# Sequence edits in a minibinder against a Eubacteriales metallopeptidase

The starting design is a 68-residue minibinder that lays two helices and an extended strand against its target, a metallopeptidase family protein from Eubacteriales. All structures and binding outcomes here are computed predictions, and none comes from an experiment.

Target sequence: MVSLARFREITGDMMDELPEAFFRELNNGVIVQEYARPHPRGVADDLYILGEYTRSPNFGRGITLYYGSFVRMMEDADEEQVTRRIREVLRHEFRHHLESLSGERGLEIEDEIFLARYLQSHGRA

Starting design: SIEGMTPDELRQYFRLVRLLRRLRAADFAGDEETFQATILKILEAILAHPDLFPANDEAASDDDSGLR

The predicted pose of the binder on its target:
Amino acid sequence: MVSLARFREITGDMMDELPEAFFRELNNGVIVQEYARPHPRGVADDLYILGEYTRSPNFGRGITLYYGSFVRMMEDADEEQVTRRIREVLRHEFRHHLESLSGERGLEIEDEIFLARYLQSHGRA
Amino acid sequence: SIEGMTPDELRQYFRLVRLLRRLRAADFAGDEETFQATILKILEAILAHPDLFPANDEAASDDDSGLR
Repeated sequence: MVSLARFREITGDMMDELPEAFFRELNNGVIVQEYARPHPRGVADDLYILGEYTRSPNFGRGITLYYGSFVRMMEDADEEQVTRRIREVLRHEFRHHLESLSGERGLEIEDEIFLARYLQSHGRA
Repeated sequence: SIEGMTPDELRQYFRLVRLLRRLRAADFAGDEETFQATILKILEAILAHPDLFPANDEAASDDDSGLR
């Protein structure tokens, strides 16, 4: 696992790769939170939110990464493995942002299908 | 949201859908040049057709989760 400071550096480098126009509607930017975020619909302490895209009429749009969730999921991972996972999570949130700007909902449906499969595998769906 | 669109509006709508699919495919393939270029094309399409692509401002939280 990497330190919180290194995690923030890796995240910042990835955001610097994006075209400037991407950020015009992302007023809250990208935030790294130190604490872990268990998924509210998790049932076995094995489902964590790694990244989150939020939007509201009053507070705008933002991306949050949960460093503590990465620690819980990837404690034994090296920096290369963590970097790949950060990229995957960020790019998932990038797609949410672009879909939100265009009114598309396809990725929200994919997220609900994933959760339904998780609950079924735990005898809860 | 296809209902009542002109032929040109339908072309622009399906162009955006294809761009969103291309973005996912480029990311999966590790094609960074296509990925970056596709982001710009999506943003341009949205800005060029604001009445066709009204932003979804409804309060929501969309996430990427992992299993431990």

The binder's helices rest nonpolar side chains on target P19, A21, L98, L101 and S102, while binder D27 and E32 form salt bridges with target R91. A loop then passes target S100 and leads into the strand, whose backbone pairs with the target between Y48 and R55. Each round compares one binder edit with the incumbent, the best design so far.

## Round 1

Changing S to Y at position 61 decreases predicted affinity. The serine, in the binder's strand, hydrogen-bonds to target E52, whereas the variant cannot be placed reliably on the target. An aromatic ring may be too bulky beside the paired strands.

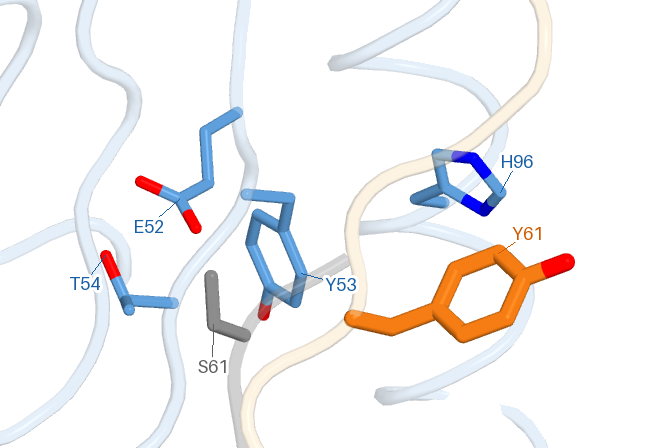
S to Y at position 61, with the old side chain gray, the new one orange, and target E52, Y53, T54 and H96 blue. In every panel, a dashed line is a polar contact in that particular model; the description keeps to bonds found in a majority of the models.

## Round 2

The edit L to M at position 16 brings a large predicted gain and is carried forward. Both side chains lie against target S102 from the first helix. Binder L20 now also reaches that serine, and binder D27 adds hydrogen bonds with target R91 and H92, although binder R68 loses contacts with target D45 and D46. Flexible, unbranched methionine may let the helix settle more closely.

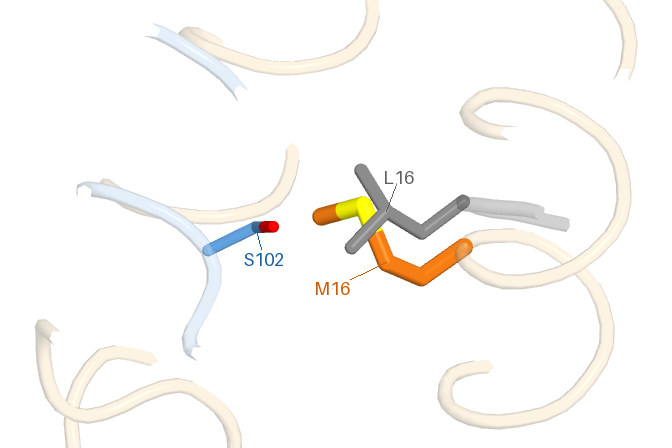
L to M at position 16, beside target S102.

## Round 3

Editing A to L at position 55 is predicted to be strongly deleterious. This loop alanine touches target L101, and with leucine no dependable binding arrangement emerges. The loop probably has little room for more than a methyl group.

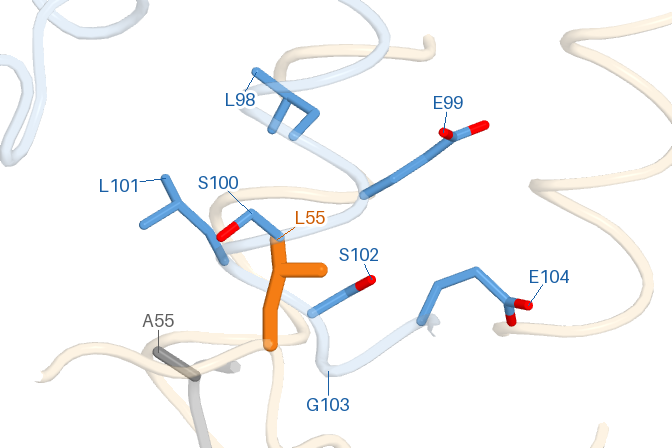
A to L at position 55, overlaid on the incumbent's pose near target S100, L101 and S102.

## Round 4

With S to G at position 65, predicted affinity is essentially unchanged, and the incumbent stays. The strand serine only grazes target residues including L47, Y48 and I49, and glycine just brushes target L50. The hydroxyl appears to contribute little.

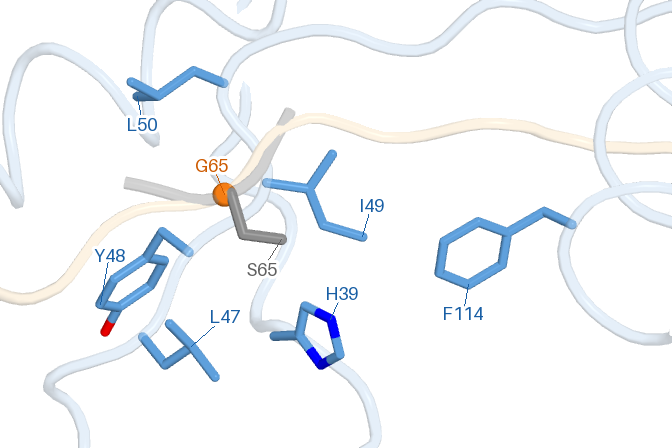
S to G at position 65, near target L47, Y48, I49 and L50.

## Round 5

The edit N to L at position 56 produces a large predicted loss. The loop asparagine makes backbone-mediated hydrogen bonds with target R55, R61 and S100 and touches target G103. The variant's placement is uncertain, and since leucine keeps the same backbone groups, the contacts leave the loss unexplained.

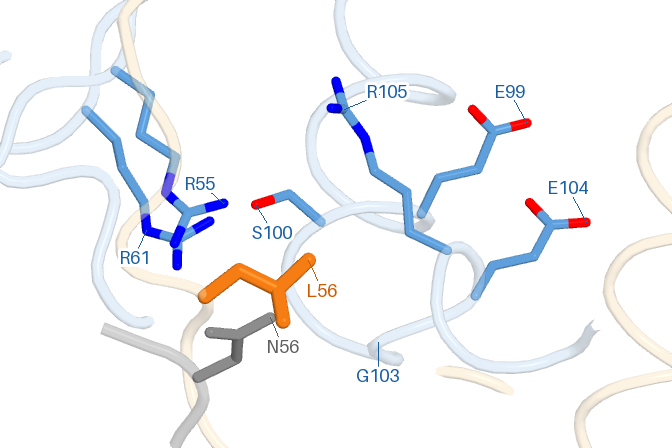
N to L at position 56, among target R55, R61, S100 and G103.

## Round 6

On changing A to V at position 55, predicted affinity decreases sharply. Alanine sits against target L101, but the valine variant has no trustworthy modelled position. Even a small branched side chain seems to crowd this loop.

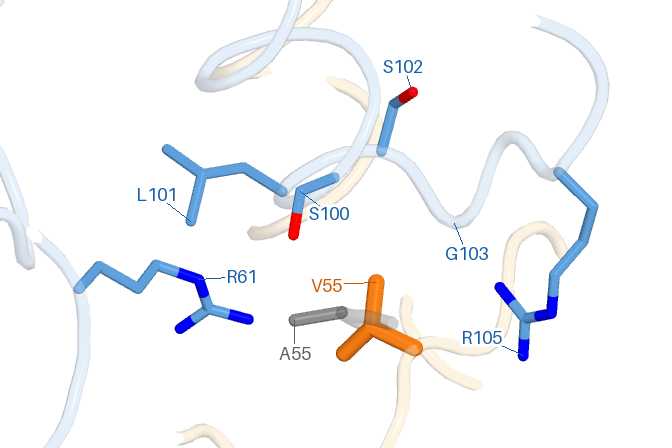
A to V at position 55, superimposed on the incumbent's pose beside target S100, L101 and S102.

## Round 7

Changing N to Y at position 56 gives a predicted loss. Tyrosine keeps the hydrogen bonds with target R61 and S100 and lies against target R55 and R105. However, both it and binder E58 lose their hydrogen bonds to target R55, and binder D57 loses its salt bridge to target R61. New packing, including binder L23 on target L98, apparently fails to compensate.

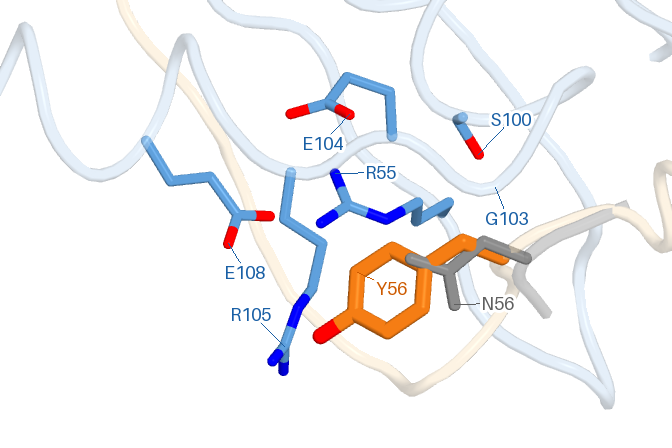
N to Y at position 56, with target R55, S100, G103 and R105.

## Round 8

The edit A to Y at position 55 is predicted to be highly deleterious. Alanine's contact with target L101 gives way to a complex that cannot be modelled with confidence. Leucine, valine and tyrosine all fare alike, which suggests a size limit.

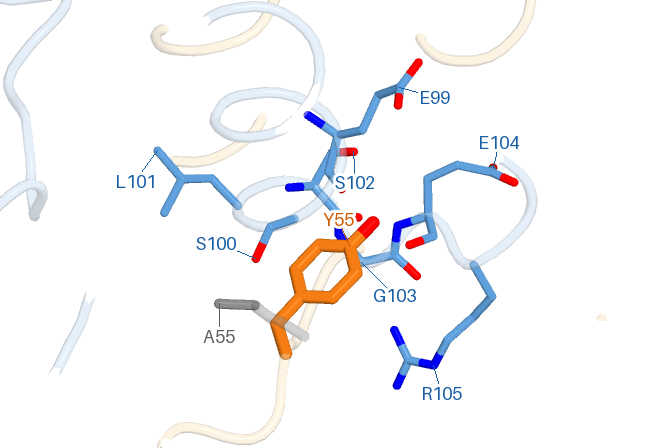
A to Y at position 55, laid onto the incumbent's pose near target L101, S102 and G103.

## Round 9

Editing S to T at position 61 is predicted to be neutral and is not kept. Threonine rests against target E52 without serine's hydrogen bond. That bond therefore looks dispensable, making bulk the likelier problem for tyrosine in round 1.

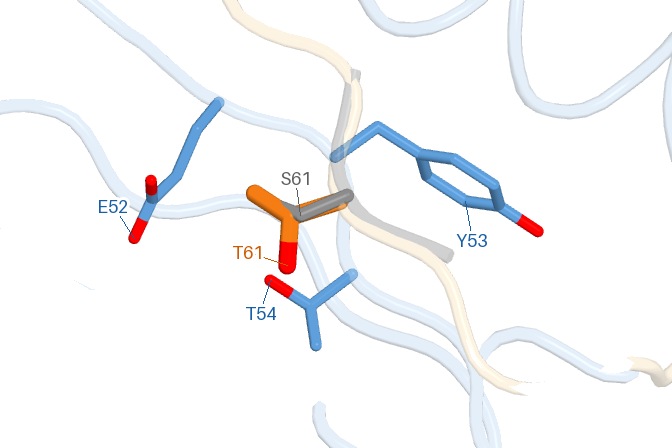
S to T at position 61, alongside target E52, Y53 and T54.

## Round 10

With D to Q at position 27, predicted affinity decreases greatly. The aspartate, in the first helix, forms salt bridges with target R91 and R95. Glutamine hydrogen-bonds to target H92 and R95 but has no charge to pair with the arginines, which probably explains the loss. Binder F35 also loses contact with target F94 and R95.

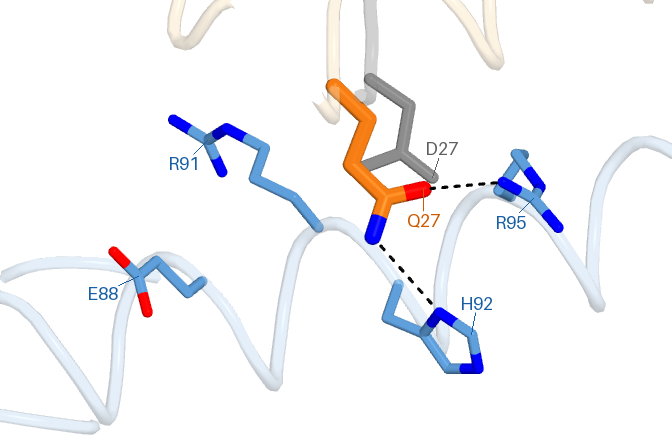
D to Q at position 27, facing target E88, R91, H92 and R95.

## Round 11

The edit F to E at position 35 leads to a large predicted loss. From the second helix, the ring lies against target R91, F94 and R95, whereas the variant finds no reliable placement. Despite the nearby positive charges, this site seems to need nonpolar surface against the target's ring and arginine stems.

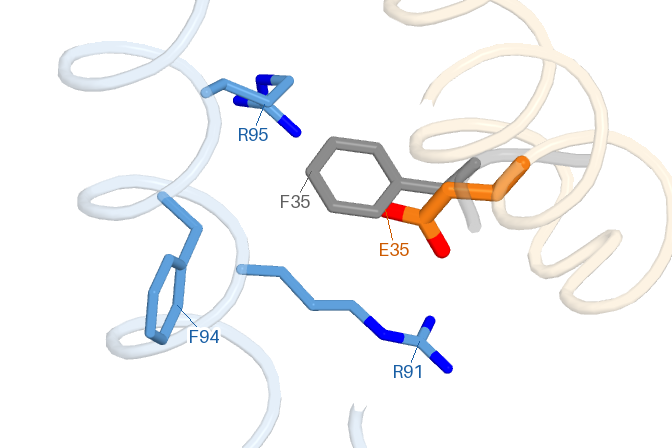
F to E at position 35, next to target R91, F94 and R95.

## Round 12

Changing I to G at position 39 is predicted to be beneficial, and the variant becomes the incumbent. Isoleucine contacts target F22 and L98, which glycine scarcely reaches. Binder F35 and L23 now meet those residues, respectively, and binder Q36 hydrogen-bonds to the backbone of target E17, while some packing is lost, including binder I42 on target L98. Glycine usually destabilizes a helix, but removing bulk here may let its neighbors fit better.

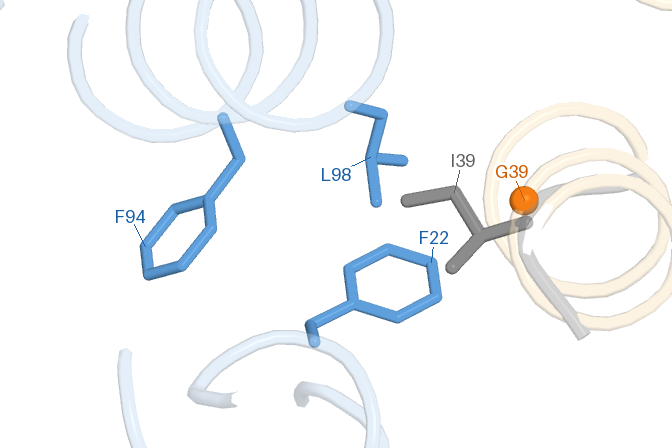
I to G at position 39, opposite target F22, F94 and L98.

## Round 13

After the edit I to F at position 46, predicted affinity decreases. Isoleucine, in the second helix, touches target L101 and S102, while phenylalanine retains only the former. The rigid ring may match this surface less well.

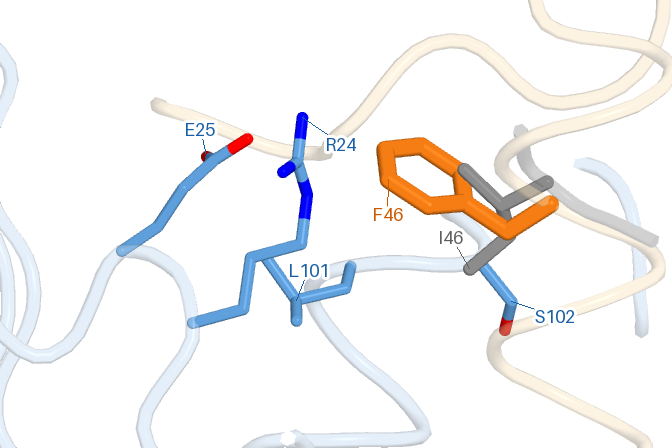
I to F at position 46, with target R24, E25, L101 and S102.

## Round 14

Changing I to V at position 2 leaves predicted affinity about level, so the incumbent stands. Isoleucine reaches target F114, whereas the shorter valine makes no persistent contact. This interaction near the binder's N terminus appears peripheral.

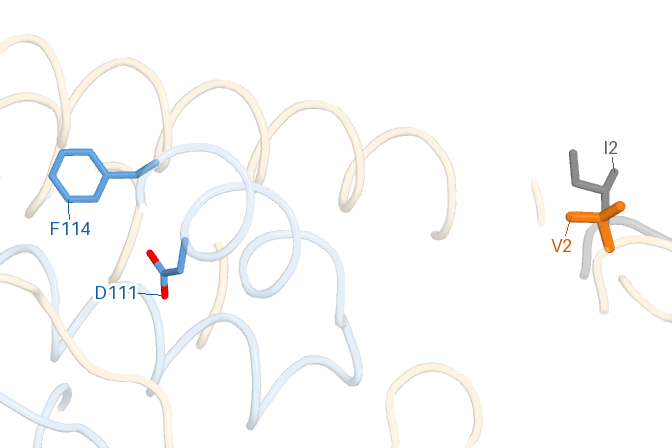
I to V at position 2, near target D111 and F114.

## Round 15

The edit L to S at position 47 is predicted to be neutral and is not adopted. Leucine in the second helix leans on target R24, and serine hydrogen-bonds to it instead. Arginine has both a nonpolar stem and a polar tip, so the exchange may be roughly even.

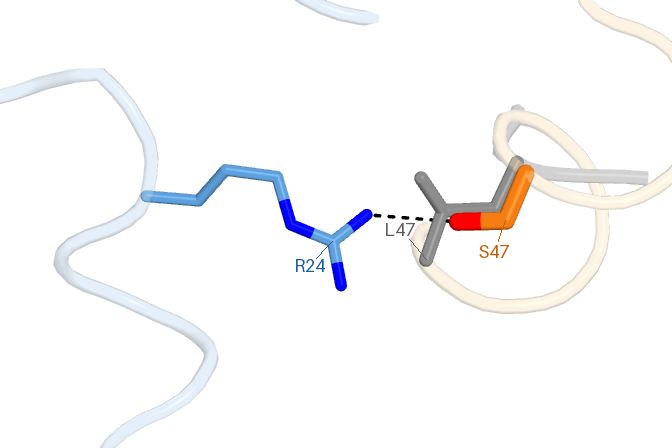
L to S at position 47, beside target R24.

## Round 16

Editing L to D at position 23 causes a steep predicted loss. Leucine in the first helix nestles against target R95 and L98, but aspartate holds no lasting contact. Binder E32, L47 and A55 also lose packing, suggesting that a charge in this largely nonpolar spot disturbs the wider interface.

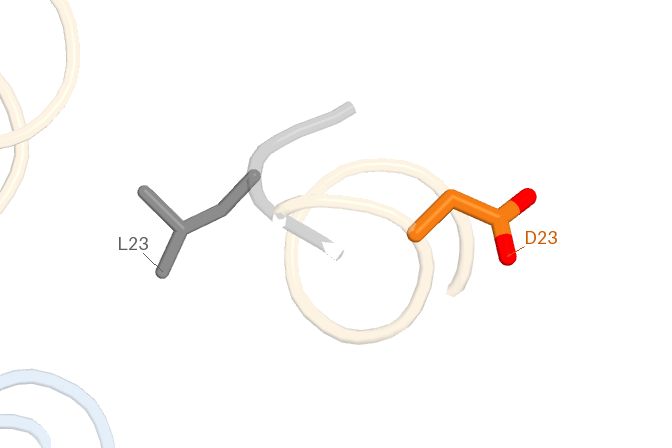
L to D at position 23, with the old binder laid onto the new pose and no target residue close enough to draw.

## Round 17

The edit N to L at position 56, now made alongside binder G39, is predicted to be neutral and is not retained. Leucine preserves backbone hydrogen bonds with target R61 and S100 and adds packing on target R55 and R105, perhaps offsetting the lost salt bridge between binder D57 and target R61. The contrast with round 5 points to a dependence on position 39 that the contacts do not explain.

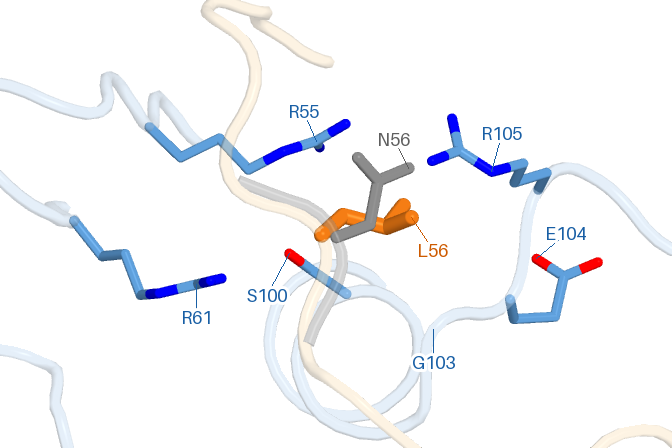
N to L at position 56, surrounded by target R55, R61, S100, G103 and R105.

## The final design and what the target favors

The best design combines L to M at position 16 with I to G at position 39, for a large predicted gain over the start.

Final design: SIEGMTPDELRQYFRMVRLLRRLRAADFAGDEETFQATGLKILEAILAHPDLFPANDEAASDDDSGLR

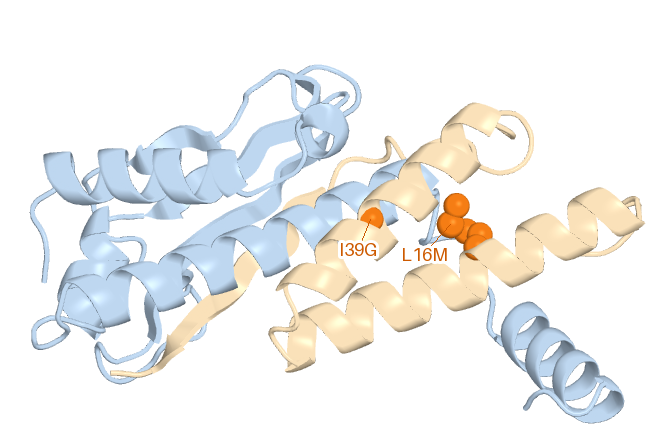
The final complex, with the target pale blue, the binder pale orange and the edited positions 16 and 39 marked by orange spheres.

In the binder's helices, the predictions favor a negative charge at position 27, paired with target R91 and R95, and nonpolar side chains nearby: leucine at 23 against target L98 and phenylalanine at 35 against target F22 and the arginines. Near target S102, methionine is preferred to leucine at binder position 16, and isoleucine to phenylalanine at 46. At binder position 39, glycine is favored over isoleucine.

In the binder's loop and strand, the predictions favor backbone hydrogen bonding, with alanine at 55 and a small residue such as serine or threonine at 61. Asparagine is the safest of the residues tried at 56, while positions 2, 47 and 65 each tolerate the smaller residue tested. The changes to avoid are added bulk at 46, 55 or 61, acidic residues at 23 or 35, and removal of the charge at 27.